Designing a nanobody against a Pseudomonas purine NTP pyrophosphatase

An arginine on one helix of the target stands out at this site, because both CDR1 and CDR3 of the starting nanobody rest against it. Nearby lie a second arginine, several acidic residues and an exposed strand. The target is the non-canonical purine NTP pyrophosphatase of the Pseudomonas syringae group. All structures and outcomes here are computed predictions, untested by experiment.

Target sequence: MMLGFVTSNARKFSDAAQTFEHEGVPIKQVSLDVPEIQASSADEICRAKARFAAKHFSGTFFIEDSSFHIPVLNGFPGVYARYVLETLGVEGMLALLKGVTSRTCFFRSCIIYHDASGEQHEFNFVREGLYVTTCAEQATAGWSDLWRIIGIADKRNHYSRLDAVTQKQLDQEWREDNTFTRLIAHIKDSRHA

Starting nanobody: QVQLQESGGGSVQAGGSLRLSCVASGSVSRINDMDWYRQAPGKQRELVAGISSSGTTLYGDFVKGRFTISRDNAKNTVYLQMDSLKPEDTAVYYCAAYVQVTRDESKQYWGHGTQVTVSS

Here is the predicted structure of the unmutated complex.
């Protein structure tokens, strides 16, 4: 039957659904009351959510979870980025980096795919080439306030301050290689095997 | 190529105990989660317990403190100590493990299962 994306985040679902539909792998949103999982890494959380989902949903599905990491802060906030944004906010995060010269950061994403045979497959992805800016920009078209403080390292500027051509090139690069495209490729390969 | 081998199943009276073991062998690189599942005839397979490489544990609701999962990362082995067994625990118990197959991908592997029979 149709592949389920187990998420309560309608915007995340809508964004993924456009990509999946374009590639001929339509998805539906599956809303489950997945318990909050406490663990040190996104892959552990993703696997735990997938176990819960498998108990409560009897079709093919996938789970996606991501984390945000600042190496100079030993990987903080990690899987707790949303909690940190809701408590400290972006300005609080910037304060932690006052006077710090090494400001690199990255996103980590994990997908667990539960296939028709009941086997689970894990895909991991890391988005590098980013840094934490010194000032927060206005909110851009995104579902996370984190992007108010994320710059593109080789361009030495916030995404919103880049010219339109550079933005379009980055958008295309990001659209062509991410956790969802990794899953879609796997599904297509499995259907032709 | 990864193989999972369960052992320790058998027959026991209600109230008794069993200890299951599962050893991963073959082309074993990094093993993430190791889990125990069970399946009784005519029922869906269900999670009994799981343990991450860092030791974080998860238990099915029906366990209610009767079972304990542990692992020995050096031996690529996961254990399930089952106490206060009930006839309802009668099932085939399967070991499962997430094993890294490429830098960015892992796959869940399954053992062949071991029968546990609990008589009243």
């Amino acid at each position: 039957m149709m592949l389920g994306f187990v998420t309560s985040n309608a915007r995340k679902f809508s964004d993924a659904a456009q990509t999946f539909e374009h590639e001929g792998v339509p998805i539906k949103q599956v809303s489950l009351d997945v318990p909050e999982i406490q663990a040190s890494s996104a892959d552990e959380i993703c696997r735990a959510k997938a176990r819960f989902a498998a108990k409560h949903f009897s079709g093919t599905f996938f789970i996606e979870d991501s984390s945000f990491h600042i190496p100079v802060l030993n990987g903080f906030p990690g899987v707790y980025a949303r909690y940190v944004l809701e408590t400290l906010g972006v300005e609080g995060m910037l304060a932690l980096l006052k006077g710090v010269t090494s400001r690199t950061c990255f996103f980590r994403s994990c997908i667990i795919y539960h296939d028709a045979s009941g086997e689970q497959h894990e895909f991991n992805f890391v988005r590098e080439g980013l840094y934490v800016t010194t000032c927060a920009e206005q909110a851009t078209a995104g579902w996370s306030d984190l992007w108010r403080i994320i710059g593109i390292a080789d361009k030495r500027n916030h995404y919103s301050r880049l010219d339109a051509v550079t933005q379009k090139q980055l958008d295309q690069e990001w659209r062509e290689d991410n956790t969802f495209t990794r899953l879609i490729a796997h599904i297509k390969d499995s259907r032709h095997a | 190529q990864v193989q999972l081998q369960e052992s320790g199943g058998g027959s026991v009276q209600a109230g008794g105990s069993l200890r299951l073991s599962c050893v991963a062998s073959g082309s074993v690189s990094r093993i993430n989660d190791m889990d125990w599942y069970r399946q009784a005839p005519g029922k869906q397979r269900e999670l009994v317990a799981g343990i991450s490489s860092s030791g974080t544990t998860l238990y099915g609701d029906f366990v209610k403190g009767r079972f304990t999962i542990s692992r020995d990362n050096a031996k690529n082995t996961v254990y399930l100590q089952m106490d206060s067994l009930k006839p309802e625990d009668t099932a085939v118990y399967y070991c499962a493990a997430y094993v890294q197959v490429t830098r960015d991908e892992s796959k869940q592997y399954w053992g062949h299962g071991t029968q546990v029979t609990v008589s009243s």

Numbering is sequential along each chain, with no antibody scheme. Initially, binder D33 forms salt bridges with target R47 and R51, and binder D35 with R51. In CDR3, Y98 lies against target R47, while D104, S106 and Q108 pair their backbones with target N124, E122 and Q120. Each variant is compared with the parent sequence, meaning the best design so far.

1. Y98W is predicted to impair binding and is dropped. The tyrosine sits among target R47, I112, Q120 and E122 and hydrogen bonds to Q120. With tryptophan the nanobody has no reliable placement, so there are no new contacts to explain the result.

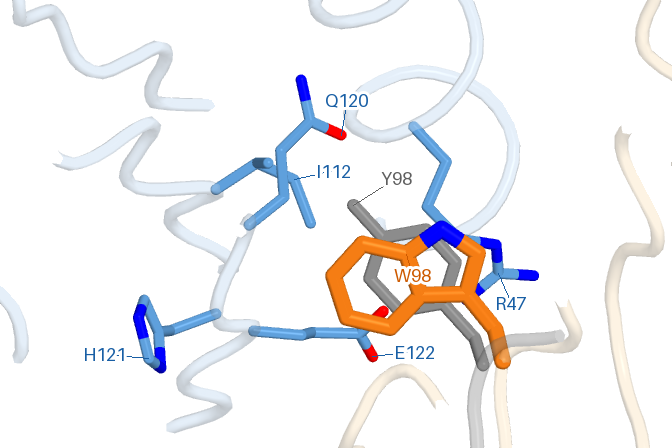
Y98W beside target R47, I112 and Q120, with the old side chain gray, the new one orange and target residues blue. Throughout, dashed lines are the polar contacts of just the one model drawn; a bond that most other predictions lack is treated as absent in the text.

2. V28I, E105Y and Q108R together score far above the parent sequence, and all are kept. Where E105 touched only target F123, the tyrosine also lies against H121 and H186 and hydrogen bonds to H121. Binder R108 keeps its pairing with target Q120 and adds a bond to the G118 backbone, while position 28 makes no lasting contact. An aromatic ring plausibly suits this patch of rings, but this variant cannot separate the changes.

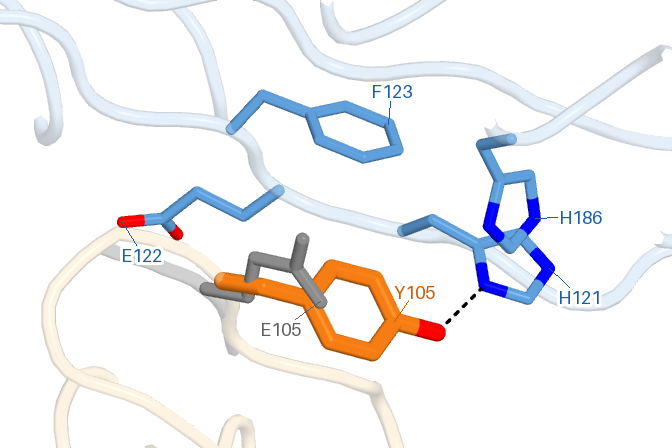
E105Y beside target H121, F123 and H186.

3. With Y98G, the modelled interaction gets much weaker. Glycine removes the ring that touched target R47 and Q120, and no dependable pose remains. Both an empty space and a more flexible backbone could contribute.

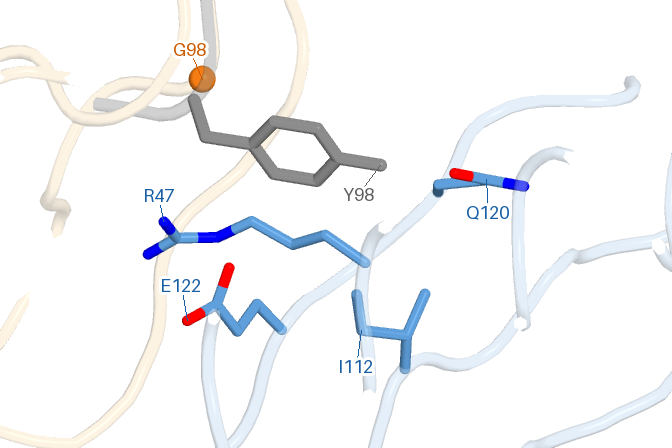
Y98G with target R47, I112, Q120 and E122.

4. V101I is predicted to be harmless but brings no gain, so valine stays. Neither side chain at this CDR3 position touches the target consistently, which probably leaves the extra carbon little to do.

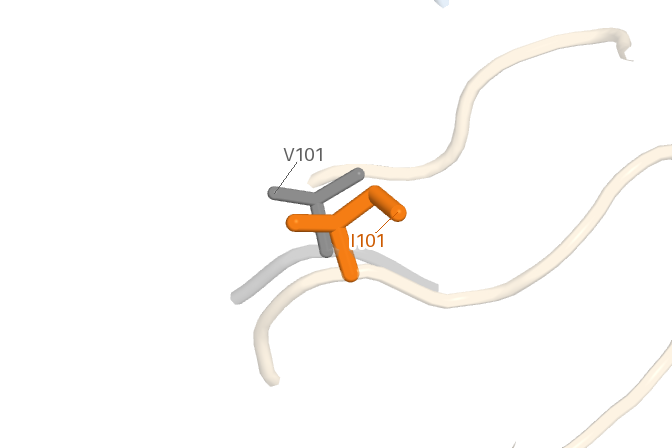
V101I, with no target residue near enough to draw.

5. Combining L58T, S106R and K107N is predicted to be very harmful. Binder S106 paired with target E122, whereas L58 only grazed target R51, and K107 target Q120 and H121. The variant cannot be placed with confidence. Its closer involvement makes position 106 a suspect, though any of the changes could be responsible.

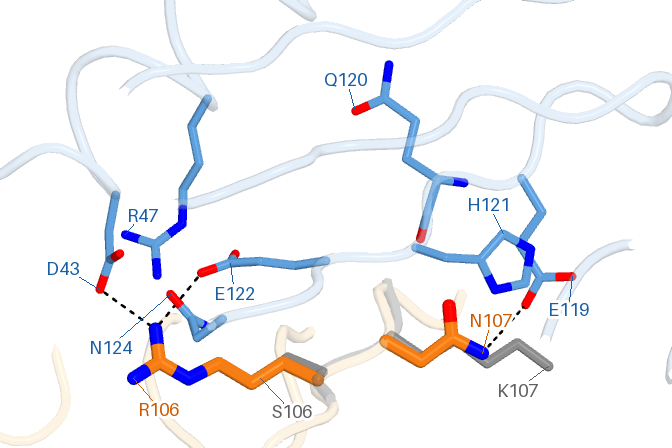
S106R and K107N near target D43, R47, Q120, H121 and E122.

6. S106T alone scores far below the parent sequence. Serine fits against target E122 and shares a backbone hydrogen bond with it, but threonine leaves the pose uncertain. Threonine normally suits strands, so the trouble may be crowding from a branch so near the backbone.

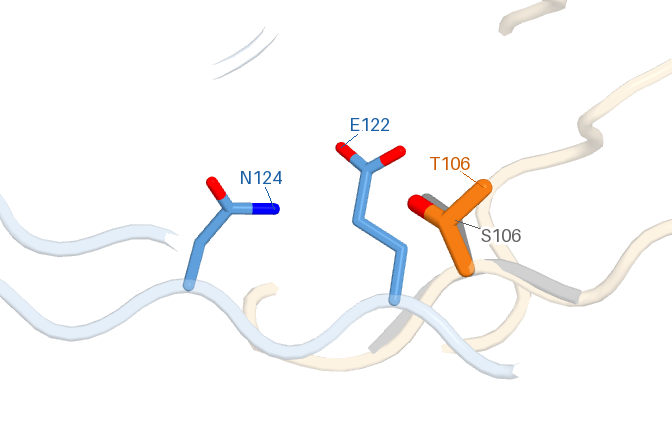
S106T beside target E122 and N124.

7. D33S, Y98L and Y105N together are predicted to impair binding severely. They remove the charge that paired with target R47 and R51, the ring against R47 and Q120, and the ring against H121, F123 and H186. No convincing complex emerges, and the blame cannot be divided.

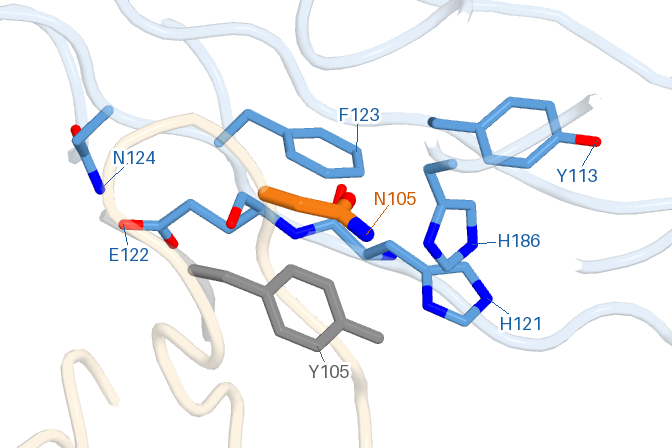
Y105N near target H121, F123 and H186, with the variant laid onto the earlier design's pose.

8. N32V makes the modelled interaction far weaker. This CDR1 asparagine rested on target R47, and with valine the placement becomes unreliable. A branched, nonpolar side chain may be a poor match for such charged surroundings.

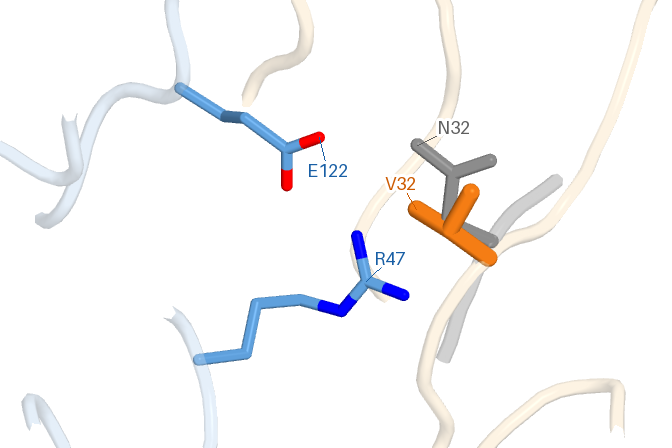
N32V beside target R47 and E122.

9. Y105E, which restores the starting glutamate, scores far below the parent sequence. Without the ring against target H121, F123 and H186 and the bond to H121, there is no trustworthy pose. Since binder I28 and R108 are still present, this isolates Y105 as important to the parent sequence.

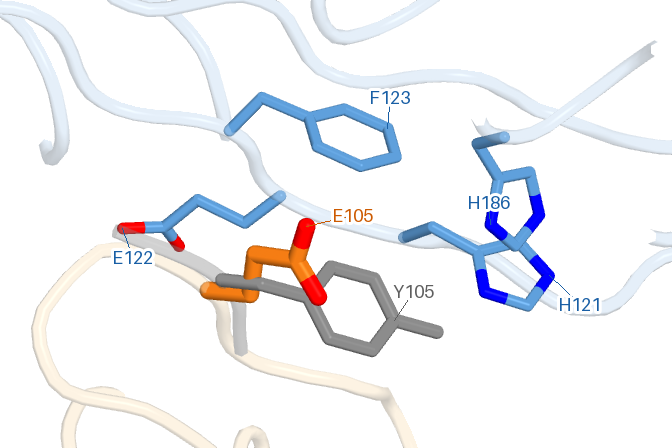
Y105E beside target H121, F123 and H186.

10. Y98W, tried on the current parent sequence, is predicted to improve binding and is kept. Tyrosine here touched target R47 and Q120, and the larger indole also reaches I112, H121 and E122. That packing apparently outweighs the loss of hydrogen bonds to target Q120 and E44 and of the salt bridges to R51, which now has binder R108 close by. The same change lost in variant 1, so its effect depends on the background supplied by variant 2.

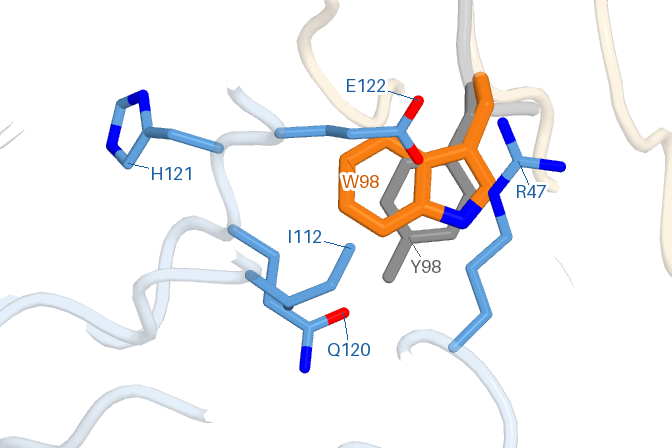
Y98W among target R47, I112, Q120, H121 and E122.

11. D33R is predicted to be harmful. Aspartate formed a salt bridge with target R47, and arginine puts a positive charge beside it instead. Repulsion is the likely cause, even though binder R108 no longer sits near target R51.

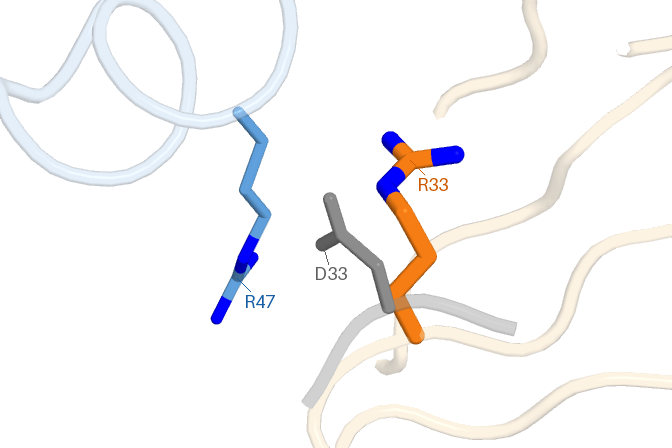
D33R beside target R47.

12. With N32K the modelled interaction gets stronger, and lysine carries forward. Like asparagine it leans on target R47, but it adds salt bridges to D43 and E122, which seem to repay the closeness of two positive charges. Binder D33 and D35 also regain their bridges to target R51, and binder R108 bonds to the target G118 backbone, clear of R51.

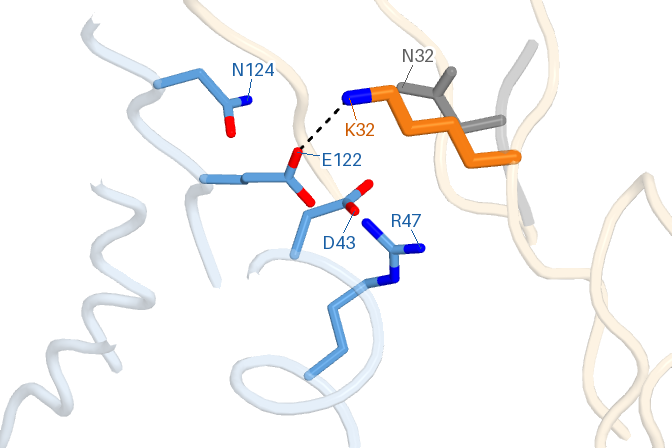
N32K with target D43, R47 and E122.

13. S54F, L58R and S106R together score below the parent sequence. Binder F54 makes no stable contact, and R58 brings a like charge near target R51. Binder R106 keeps the backbone pairing and bridges to target D43 and E122, but it also approaches R47, while binder K32 loses its contacts with D43 and R47. The two basic side chains may compete for one acidic patch, although no change is isolated.

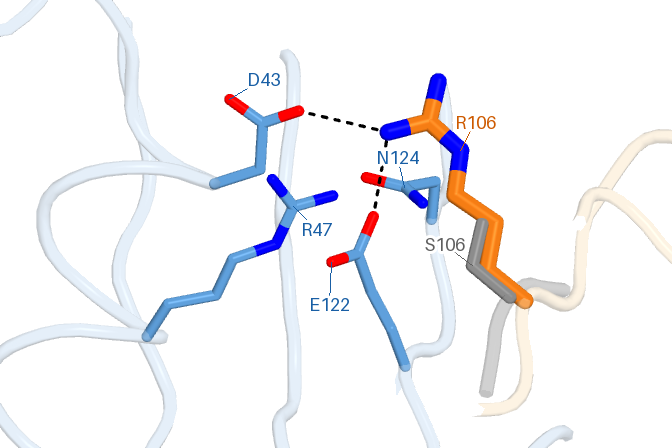
S106R with target D43, R47, E122 and N124.

14. S52H is predicted to impair binding. Histidine touches target E44, as this CDR2 serine did. Elsewhere, binder D33 loses its packing on target R47 and its bridge to R51, and binder R108 loses its bond to target G118. The rigid ring may nudge the nanobody out of position.

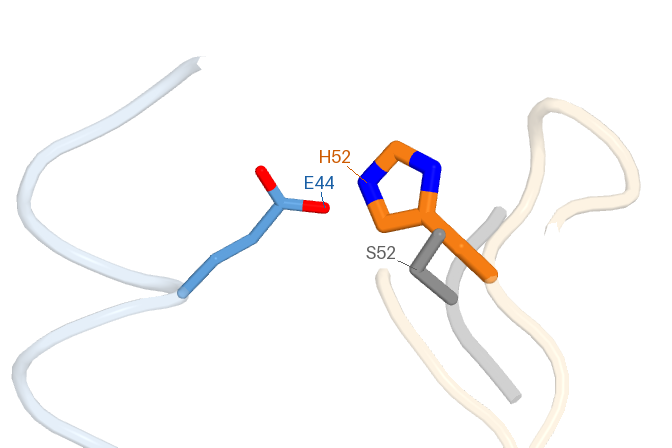
S52H beside target E44.

15. W98F scores about level with the parent sequence, so tryptophan stays. Phenylalanine still reaches target R47, I112, Q120 and E122, missing only H121. A plain aromatic ring seems to be enough in this background.

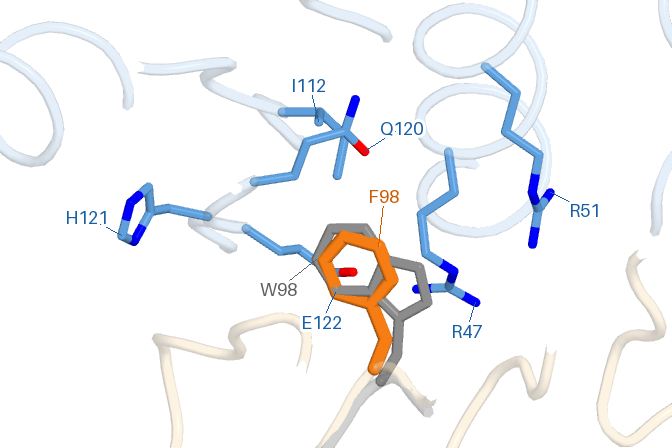
W98F among target R47, I112, Q120, H121 and E122.

16. D33A weakens the modelled interaction. Alanine only brushes target R47 and cannot bridge to R47 or R51, and binder K32 also stops packing against R47. Alongside D33R, this suggests that the negative charge is useful in itself and that avoiding repulsion is not enough.

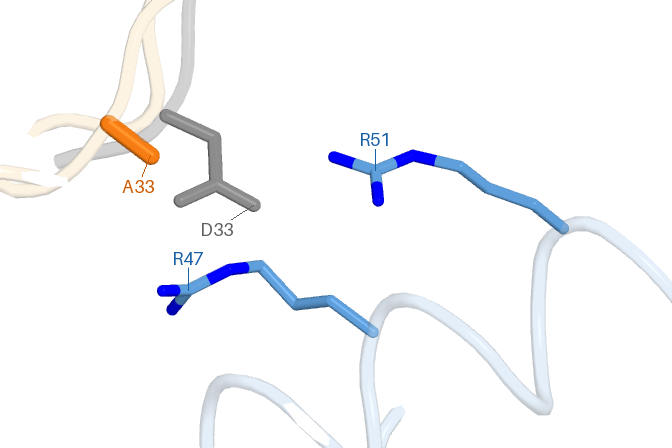
D33A beside target R47 and R51.

17. The combination of D33G, Y105F and K107T is predicted to be strongly harmful. Glycine gives up the bridges to target R47 and R51. Phenylalanine stays against target H121 and F123 but loses the hydrogen bond, and position 107 remains peripheral. Given D33A, losing the aspartate probably contributes, while the cost of the missing tyrosine hydroxyl is unknown.

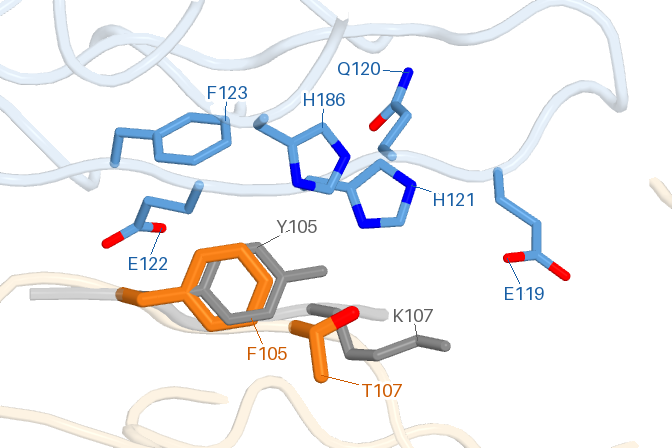
Y105F and K107T near target Q120, H121, F123 and H186.

18. S52L is predicted to be helpful and is kept. Leucine lies against target E44 as serine did, while binder S53 and the backbone of S54 gain hydrogen bonds to that glutamate. Leucine may seat CDR2 better than serine or histidine, enough to offset binder D33 coming near the like charge of E44.

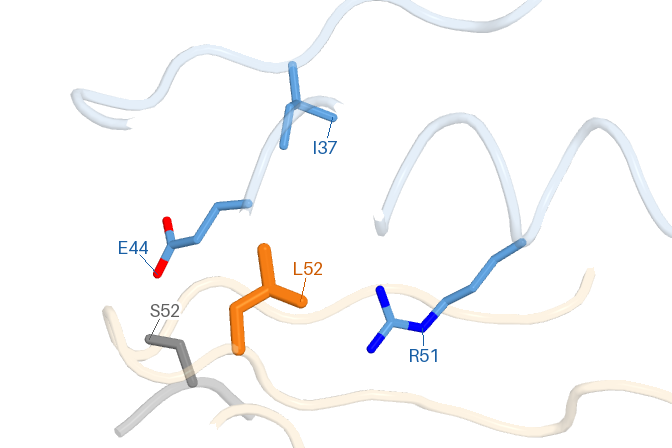
S52L with target I37, E44 and R51.

Variant 18 is the best design overall. It carries V28I, N32K, S52L, Y98W, E105Y and Q108R, scores far above the start and has a confidently predicted interface.

Final nanobody: QVQLQESGGGSVQAGGSLRLSCVASGSISRIKDMDWYRQAPGKQRELVAGILSSGTTLYGDFVKGRFTISRDNAKNTVYLQMDSLKPEDTAVYYCAAWVQVTRDYSKRYWGHGTQVTVSS

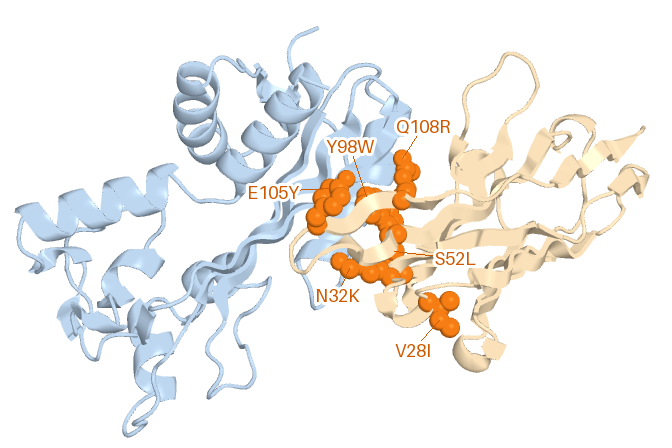
The final complex, with the target pale blue, the binder pale orange and side chains that differ from the start as orange spheres.

For this target, the predictions favor a CDR3 that pairs its backbone with the exposed strand and presents aromatic side chains at 98 and 105. Tyrosine at 105 suits target H121 and F123. Once the changes of variant 2 are present, tryptophan at 98 suits the space between target R47 and the strand, and phenylalanine does about as well where tested. Serine is the preferred residue at binder 106.

Along the helix, the predictions favor matched charges: binder D33 and D35 facing the target arginines, and K32 reaching target D43 and E122. Leucine at binder 52 suits target E44, with the neighboring serines supplying hydrogen bonds. They argue against glycine at 98, glutamate at 105, threonine at 106, valine at 32, histidine at 52, and removing or reversing the charge at 33.